# Side-chain swaps in a minibinder against GrpE

The target is protein GrpE from a Candidatus Woesearchaeota archaeon, and the binder is a 66-residue miniprotein.

Target sequence: MKEEKKPKEQDSKKAELEKQVSDLTETLQRLQADTENYKKHLEKENAEFRKHVLAEAILRLLPVLDSFELALKNAQNAEQFRKGTEMIYAQLYDMLERDGLKAISALGTKFDPYRHEVLMTEKTDKEEEDDLVVEEFQKGYMFKDRVLRYSKVKVKKK

Starting design: MKPFSEMSPEEREEFFREAAKAWKEAGKSKDPEIRAAQAAWPALLAIISGMSPEEIKRELKRLLRE

Backbone model:
């Protein structure tokens, strides 16, 4: 049984319900936009997290690269070992390089406090030799735009 | 050198044969640095090939018997 109310009262109730529907629709649209922005934020944070995890794993591999380089340097009368080790080293290094690994230039360059760590100094009387890297004790690396490990070097100081 | 993922099955077989020979030779060495490198080989070959370290050890041993 339909309730007999004044026409103004029925129109007022209908208008109020239409306003509530409009307000809820607007709220849902804002929530949808907020959700999309939040998804984009999470995607960016996820990408940064994945880069950080990969960088940490690569950092743990650097001592292995050091060991391979040293073994190759010391491989006398071990042609088969040298050949196989060079092959594996090349495959691994190429993979890491494609992922963003880059060796830091040290020997023969000027000391760079953003990429090099001084372990020793050697005196020089020559101004042109001041802050020159003359020995590299440990090769440093960058991964993408980050320094994973500084080059550990000896520099000359006036 | 061609990336491992781009190698033919025949090229991959040769890659593992060379790795097996080097692995055997490293196992005979008294040099600590060569022994350290040799100990890391199954894990590194697994990274390169996508195989497990256990599969790598089996494959290396198989190739050395041939």
């Amino acid at each position: 049984m339909k309730e007999e109310k004044k026409p103004k009262e029925q129109d007022s109730k209908k208008a109020e319900l239409e306003k509530q529907v409009s307000d809820l629709t607007e709220t849902l649209q804002r929530l949808q936009a907020d959700t999309e922005n939040y998804k984009k934020h999470l995607e960016k944070e996820n990408a940064e997290f994945r880069k950080h995890v990969l960088a940490e794993a690569i950092l743990r591999l650097l001592p292995v690269l050091d060991s391979f380089e040293l073994a190759l340097k010391n491989a006398q009368n071990a042609e088969q070992f040298r050949k196989g080790t060079e092959m594996i080293y090349a495959q691994l290094y190429d993979m890491l390089e494609r992922d963003g690994l880059k060796a830091i230039s040290a020997l023969g360059t000027k000391f760079d406090p953003y990429r090099h760590e001084v372990l020793m100094t050697e005196k020089t009387d020559k101004e042109e030799e001041d802050d020159l890297v003359v020995e590299e004790f440990q090769k440093g690396y960058m991964f993408k735009d980050r320094v994973l490990r500084y080059s550990k070097v000896k520099v000359k100081k006036k | 050198m061609k990336p491992f993922s781009e190698m033919s099955p025949e090229e991959r077989e040769e890659f593992f044969r060379e790795a097996a020979k080097a692995w055997k030779e490293a196992g005979k060495s008294k040099d600590p640095e060569i022994r350290a490198a040799q100990a890391a080989w199954p894990a590194l070959l697994a990274i390169i090939s996508g195989m497990s370290p256990e599969e790598i050890k089996r494959e290396l041993k198989r190739l050395l018997r041939e």

Every structure and outcome here comes from a structure prediction model, and none has been tested experimentally.

The binder lies against a helical, largely nonpolar patch of the target. Its N-terminal loop runs past target Met87, Gln91 and Arg98, while helix 1 covers target Gln80 through Gln91. Helix 2 lays binder Ile34, Ala37, Trp41, Leu44, Leu45 and Ile48 along a surface that includes target Val64, Phe68, Phe81, Ile88, Leu92 and Met95.

Each candidate is made from the running best, initially this design, and compared with it. Swaps always refer to binder residues.

## 1. Lys21Arg, Ile34Lys and Ile48Leu

Lys21 in helix 1 rests against target Gln80. In helix 2, Ile34 meets target Phe81, and Ile48 meets target Gln91 and Met95.

The candidate ranks worse, and the starting design stays. The model cannot place the variant reliably, leaving no new contacts to read. A charged lysine beside Phe81 is a plausible cause, but the swaps cannot be separated.

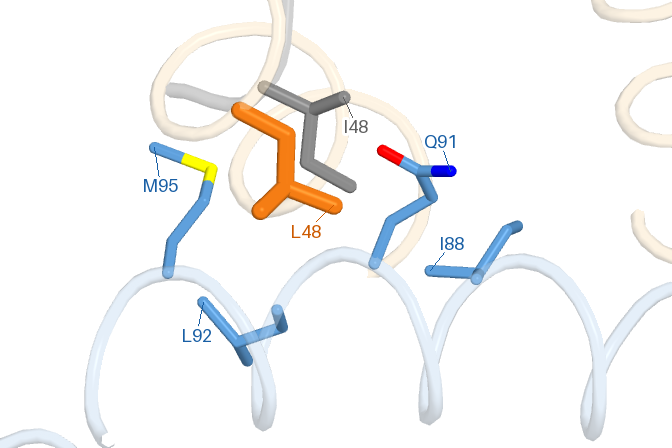
Ile48Leu laid onto the earlier pose, with the old side chain in gray, the new one in orange and target Ile88, Gln91, Leu92 and Met95 in blue. Only one of the repeated predictions is pictured each time, with dashes for its possible hydrogen bonds; the text follows the consensus of the predictions, so the two can differ.

## 2. Phe4Tyr

Phe4, in the N-terminal loop, makes a backbone hydrogen bond to target Gln91.

This swap brings a predicted gain, and Tyr4 enters the running best. The same hydrogen bond persists. The added hydroxyl finds no evident target partner, so the contacts do not explain the improvement.

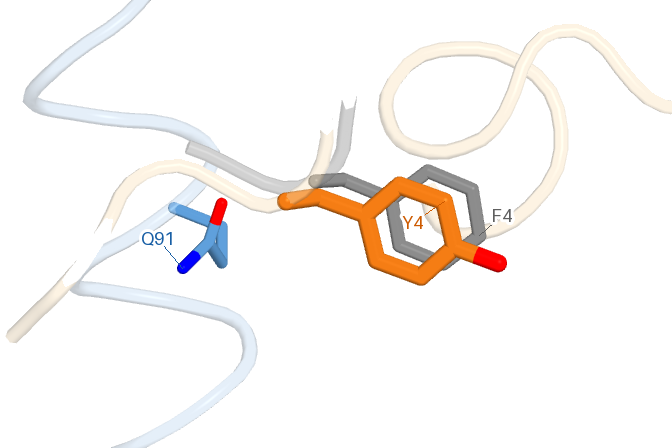
Phe4Tyr beside target Gln91.

## 3. Glu18Gln and Lys21Leu

Glu18 in helix 1 lies against target Lys83 and Met87, forming a salt bridge with the lysine. Lys21 touches target Gln80.

The ranking is essentially unchanged, and neither swap is kept. Gln18 retains Met87 but loses Lys83, Leu21 still reaches Gln80, and binder Trp41 picks up contact with target Phe81. The salt bridge may contribute little, or the other changes may offset its loss.

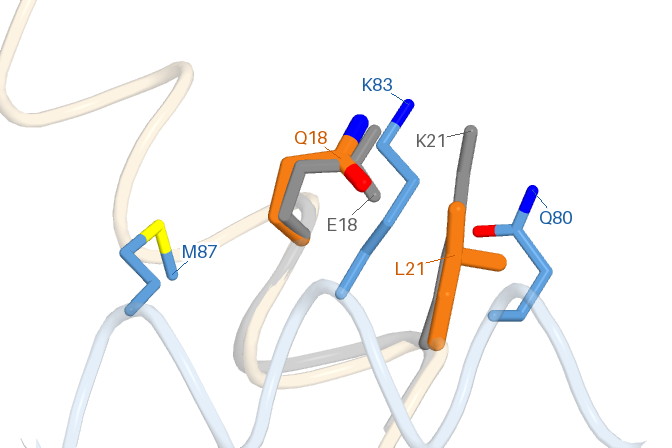
Glu18Gln and Lys21Leu with target Gln80, Lys83 and Met87.

## 4. Lys2Arg, Tyr4Phe and Glu18Arg

Lys2 and Tyr4 both make backbone hydrogen bonds to target Gln91. Glu18 pairs with target Lys83 and touches Met87.

The result is a predicted loss, so all three swaps are dropped. No dependable binding arrangement emerges. Reversing the Tyr4 gain may account for part of this, and Arg18 would put a positive charge beside Lys83, a harsher change than neutral glutamine.

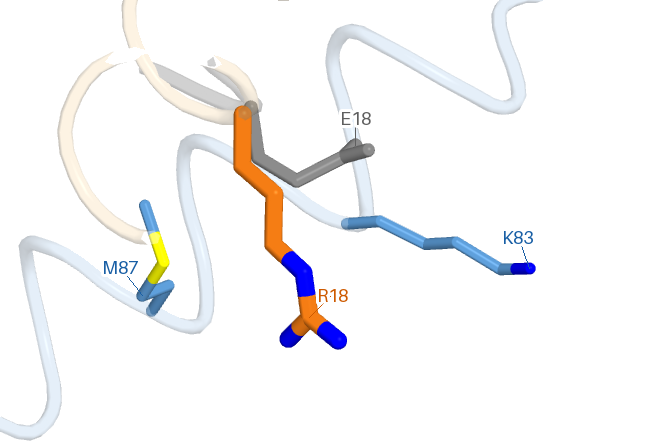
Glu18Arg near target Lys83 and Met87.

## 5. Ala26Gly and Arg58Glu

Ala26 in helix 1 sits against target Phe81. Arg58, in helix 3, has no lasting contact with the target.

The pair ranks better and is carried forward. Gly26 only grazes Phe81, and Glu58 stays off the interface. Binder Ile34 now reaches target Ala75, while Lys21 leaves target Gln80. Removing a methyl group may let the binder settle differently around Phe81, though the charge reversal could also contribute.

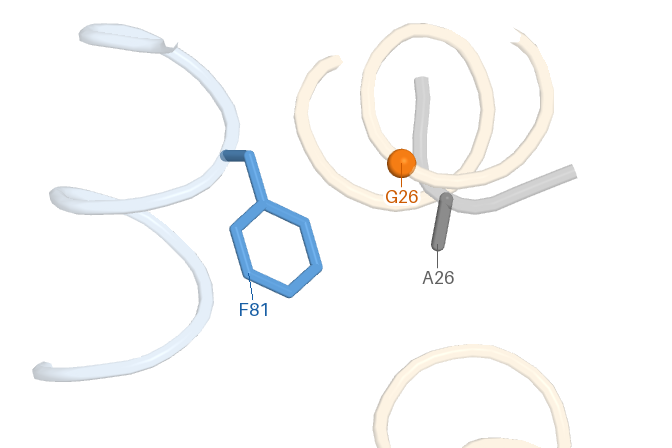
Ala26Gly next to target Phe81.

## 6. Ile34Tyr

Ile34 in helix 2 lies against target Ala75 and Phe81.

With tyrosine here the design ranks far worse, and Ile34 stays. The binder's placement becomes uncertain. This swap stands alone, so the loss is its own: a long, rigid ring with a polar tip probably fits poorly where compact isoleucine sat.

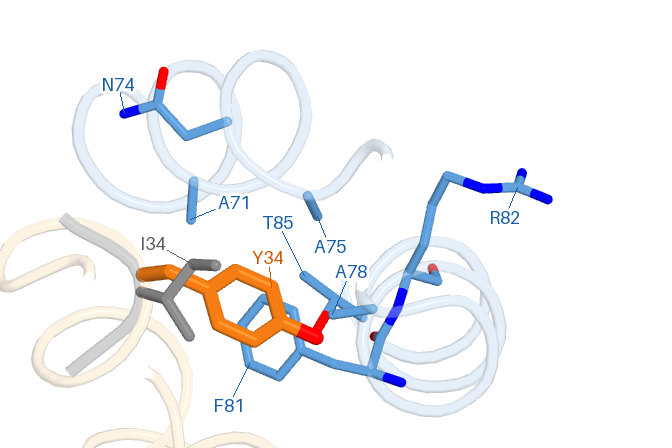
Ile34Tyr laid onto the earlier pose, among target residues including Ala71, Asn74, Ala75 and Phe81.

## 7. Lys28Glu and Trp41Phe

Lys28 in helix 1 makes no steady target contact. Trp41, in the middle of helix 2, touches target Phe68, Phe81, Gly84, Thr85 and Ile88.

A predicted gain makes this candidate the running best. Phe41 keeps those partners except Gly84, and Glu28 remains clear of the target. Binder Lys21 regains target Gln80, and Leu44 adds target Ile88. The smaller ring may let the helices sit closer while preserving aromatic packing, but its effect is not isolated from that of Glu28.

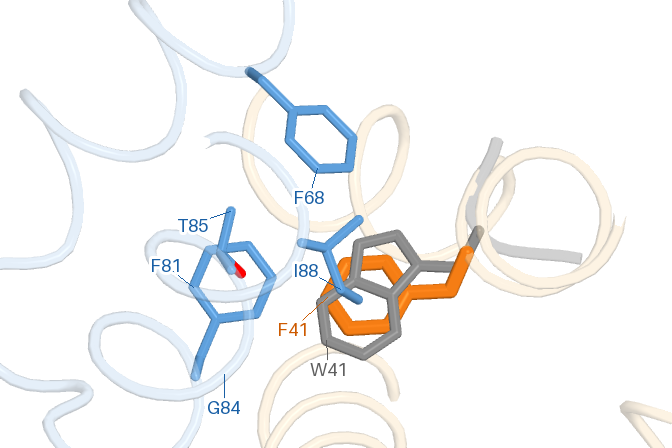
Trp41Phe with target Phe68, Phe81, Gly84, Thr85 and Ile88.

## 8. Ala40Phe and Ile47Leu

Both positions lie at the margin of helix 2's contact face. Ala40 brushes target Phe68, and Ile47 lightly touches target Leu61, Leu92 and Met95.

The predicted loss is large, and the running best stands. The model finds no convincing fit for the complex. Phe40 adds much bulk and might collide with Phe68, although the reshaped side chain at 47 may matter too.

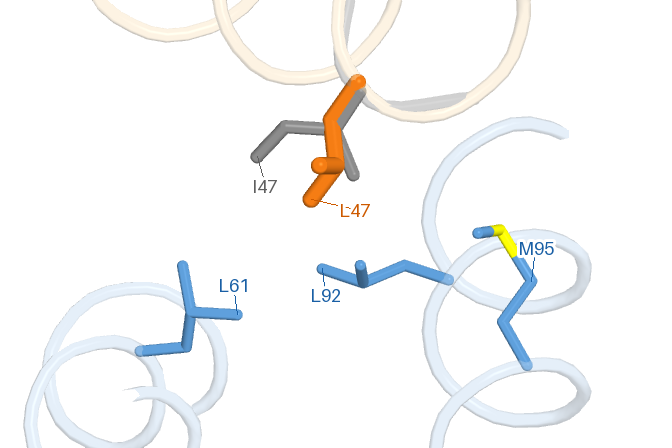
Ile47Leu laid onto the earlier pose, near target Leu61, Leu92 and Met95.

## 9. Phe41Asn and Leu45Phe

Phe41 contacts target Phe68, Phe81, Thr85 and Ile88. Leu45, one helical turn along, also meets Ile88.

This candidate ranks far worse and is set aside, with no trustworthy pose to inspect. Asparagine would leave a polar amide and empty space in a nonpolar pocket, while Phe45 could crowd Ile88. Either might be responsible.

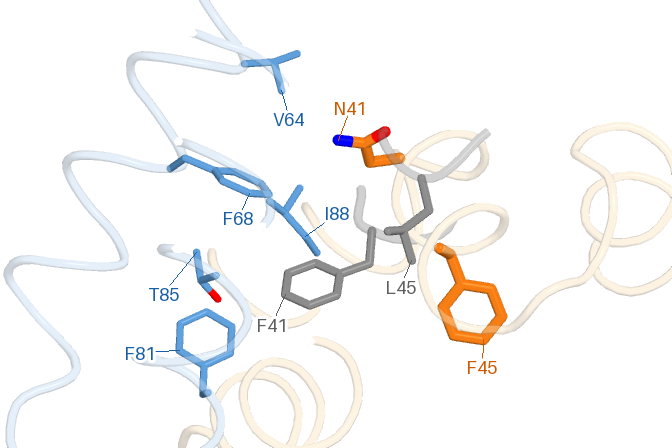
Phe41Asn and Leu45Phe laid onto the earlier pose, with target Val64, Phe68, Phe81, Thr85 and Ile88.

## 10. Ala19His and Glu33Tyr

Ala19 in helix 1 just reaches target Met87 and Ile88. Glu33, early in helix 2, leans on target Leu70.

Together the swaps give a large predicted loss, and neither is retained. The docking is too uncertain to interpret. Histidine may be too big and polar for the space beside Met87 and Ile88, but Tyr33 cannot be ruled out.

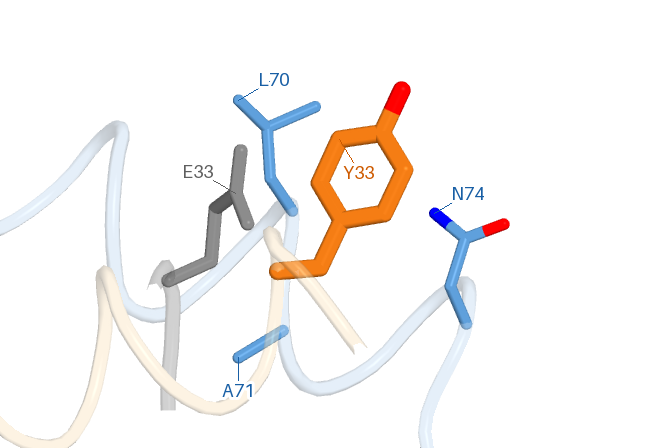
Glu33Tyr near target Leu70, Ala71 and Asn74.

## 11. Ala22Lys and Leu44Phe

Ala22 in helix 1 faces target Phe81 and Gly84. Leu44 in helix 2 nestles among target Val64, Phe68, Ile88 and Leu92.

The variant ranks far worse, so both original residues remain. It has no well-defined position on the target. Alanine facing glycine suggests a close approach between helices, with little room for lysine, and Phe44 may overfill its pocket.

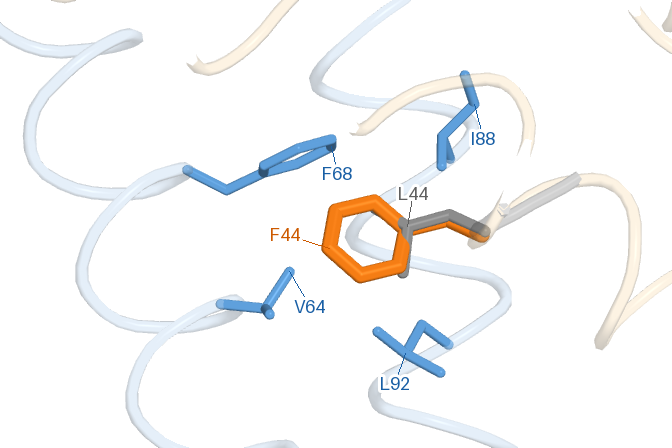
Leu44Phe laid onto the earlier pose, among target Val64, Phe68, Ile88 and Leu92.

## 12. Phe15Ile and Asp31Lys

Phe15 in helix 1 covers target Met87 and Gln91. Asp31, in the loop before helix 2, skims target Asn74.

A large predicted loss rules this pair out. Ile15 holds no steady target contact, Lys31 comes close to the like charge of target Arg82, and binder Leu44 loses target Ile88. Lost aromatic packing and charge repulsion are both likely contributors.

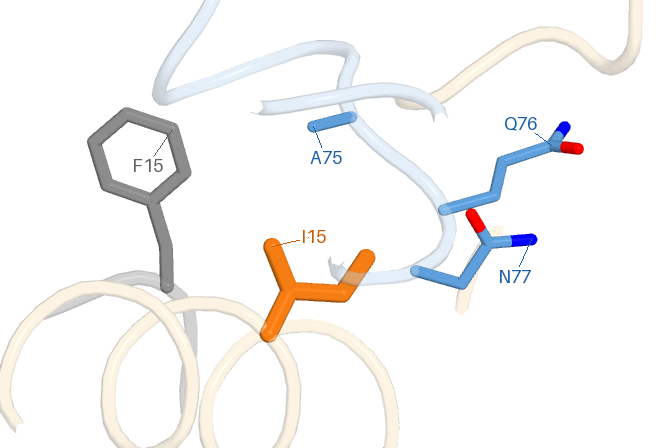
Phe15Ile, with the old binder laid onto the new pose and target Ala75, Gln76 and Asn77 drawn.

## 13. Lys21Tyr, Ala37Val and Leu44Ile

Lys21 touches target Gln80, and Ala37 in helix 2 touches target Phe68. Leu44 contacts target Val64, Phe68, Ile88 and Leu92.

The combination ranks better, and all three swaps join the running best. Tyr21 stays on Gln80, while Val37 spreads across target Ser67, Phe68, Ala71 and Phe81. Ile44 gives up Ile88, and binder Phe41 loses Phe68. Valine appears to fill space that alanine left open, though the credit cannot be divided here.

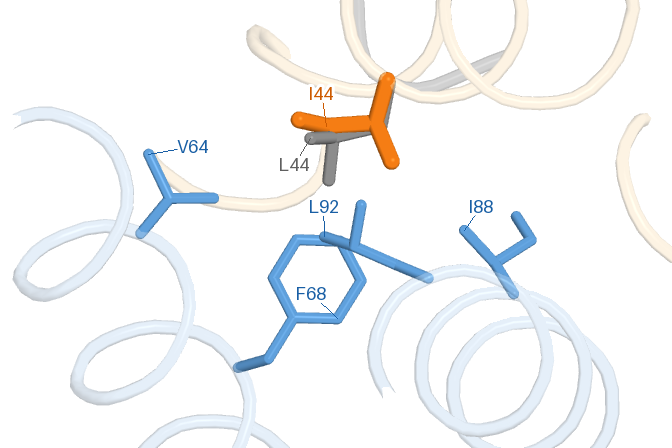
Leu44Ile with target Val64, Phe68, Ile88 and Leu92.

## 14. Val37Ser

Val37 sits among target Ser67, Phe68, Ala71 and Phe81.

Serine ranks far worse, and valine is kept. The model no longer settles on a credible complex. Small size alone is an unlikely explanation, since earlier designs held a pose with alanine. More probably, serine both gives up valine's packing and buries a hydroxyl near two aromatic rings.

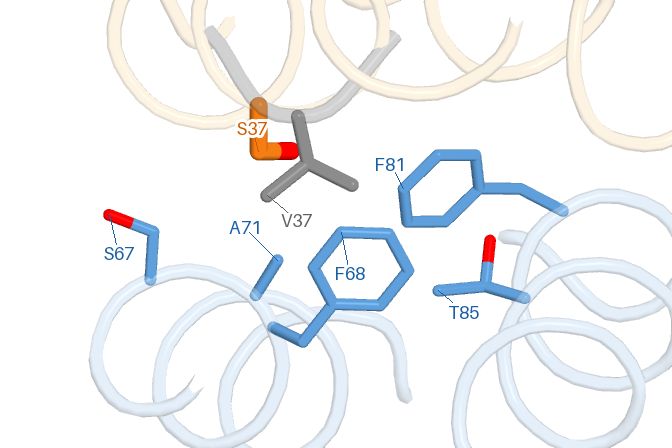
Val37Ser laid onto the earlier pose, with target Ser67, Phe68, Ala71, Phe81 and Thr85.

## 15. Ile34Met and Ile44Leu

Ile34 contacts target Ala75 and Phe81, and Ile44 contacts target Val64, Phe68 and Leu92.

The outcome is a predicted loss, leaving both isoleucines in place. Met34 keeps the same partners, but Leu44 misses Leu92. Binder Phe41 loses target Phe81 and Ile48 loses target Met95, while Asp31 gains a hydrogen bond to target Asn74. Helix 2 seems to shift, giving up more nonpolar packing than that bond repays.

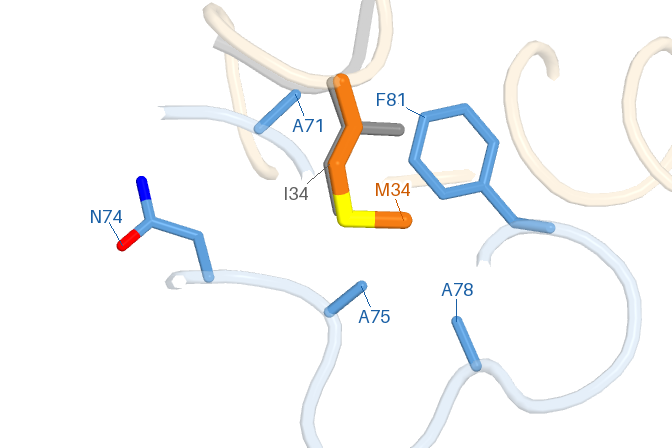
Ile34Met with target Ala71, Asn74, Ala75, Ala78 and Phe81.

## 16. Gly26Ala and Ile34Met

Gly26 makes only faint contact with target Phe81, and Ile34 lies against target Ala75 and Phe81.

This pair ranks far worse and is discarded. No reliable pose is found, although each residue has appeared separately in a design that had one. Restoring the methyl group while lengthening residue 34 may crowd Phe81 from both positions.

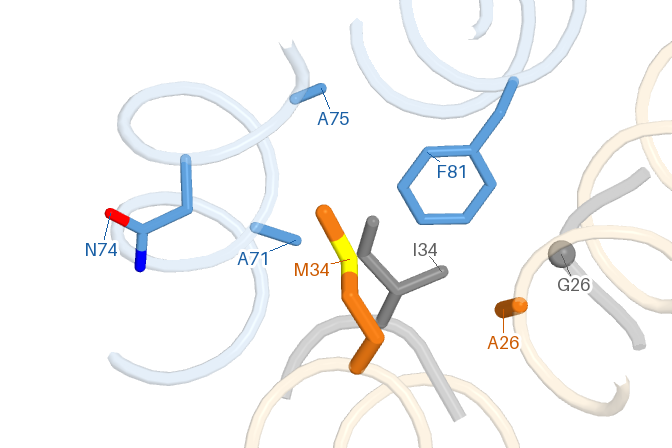
Ile34Met and Gly26Ala with target Ala71, Asn74, Ala75 and Phe81.

## The overall best design

Candidate 13 is the overall best. It carries Phe4Tyr, Lys21Tyr, Ala26Gly, Lys28Glu, Ala37Val, Trp41Phe, Leu44Ile and Arg58Glu. It ranks far better than the starting design, and its interface is predicted with confidence.

Final sequence: MKPYSEMSPEEREEFFREAAYAWKEGGESKDPEIRAVQAAFPAILAIISGMSPEEIKEELKRLLRE

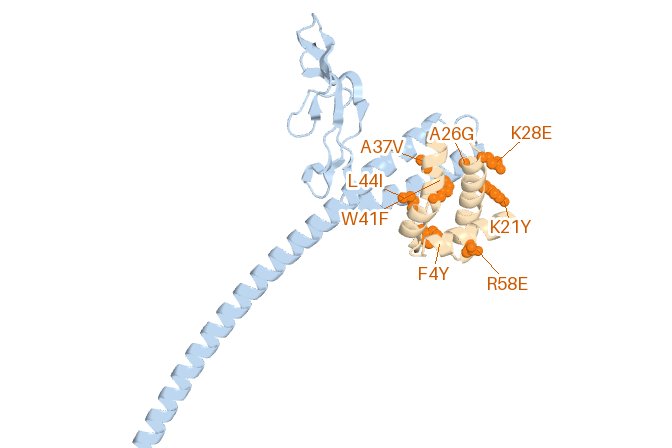
The whole final complex, with the target in pale blue, the binder in pale orange and side chains that differ from the start as orange spheres.

## What this target wants from a binder

The predictions favor a closely fitted, nonpolar face on binder helix 2. Ile34 meets target Ala75 and Phe81, and Val37 fills the space by Phe68 and Ala71. Phe41 supplies a moderate-sized ring against Phe81, Thr85 and Ile88. Aliphatic Ile44, Leu45 and Ile48 cover the patch formed by target Val64, Phe68, Ile88, Leu92 and Met95.

On helix 1, the favored design keeps aromatic Phe15 over target Met87 and Gln91, with small residues at 19, 22 and 26. Binder Glu25 hydrogen-bonds to the backbone of target Gln80 and Phe81, though it was never varied. Positions 18 and 21 appear more tolerant, and Glu18's salt bridge seems dispensable. In the loop, tyrosine is preferred at 4, whose backbone bonds to target Gln91.

The clearest things to avoid, from single swaps, are tyrosine at 34 and serine at 37. Combined swaps argue more tentatively against extra bulk at 19, 22, 40, 44 and 45, methionine or lysine at 34, a small polar residue at 41, and positive charges near target Arg82 or Lys83.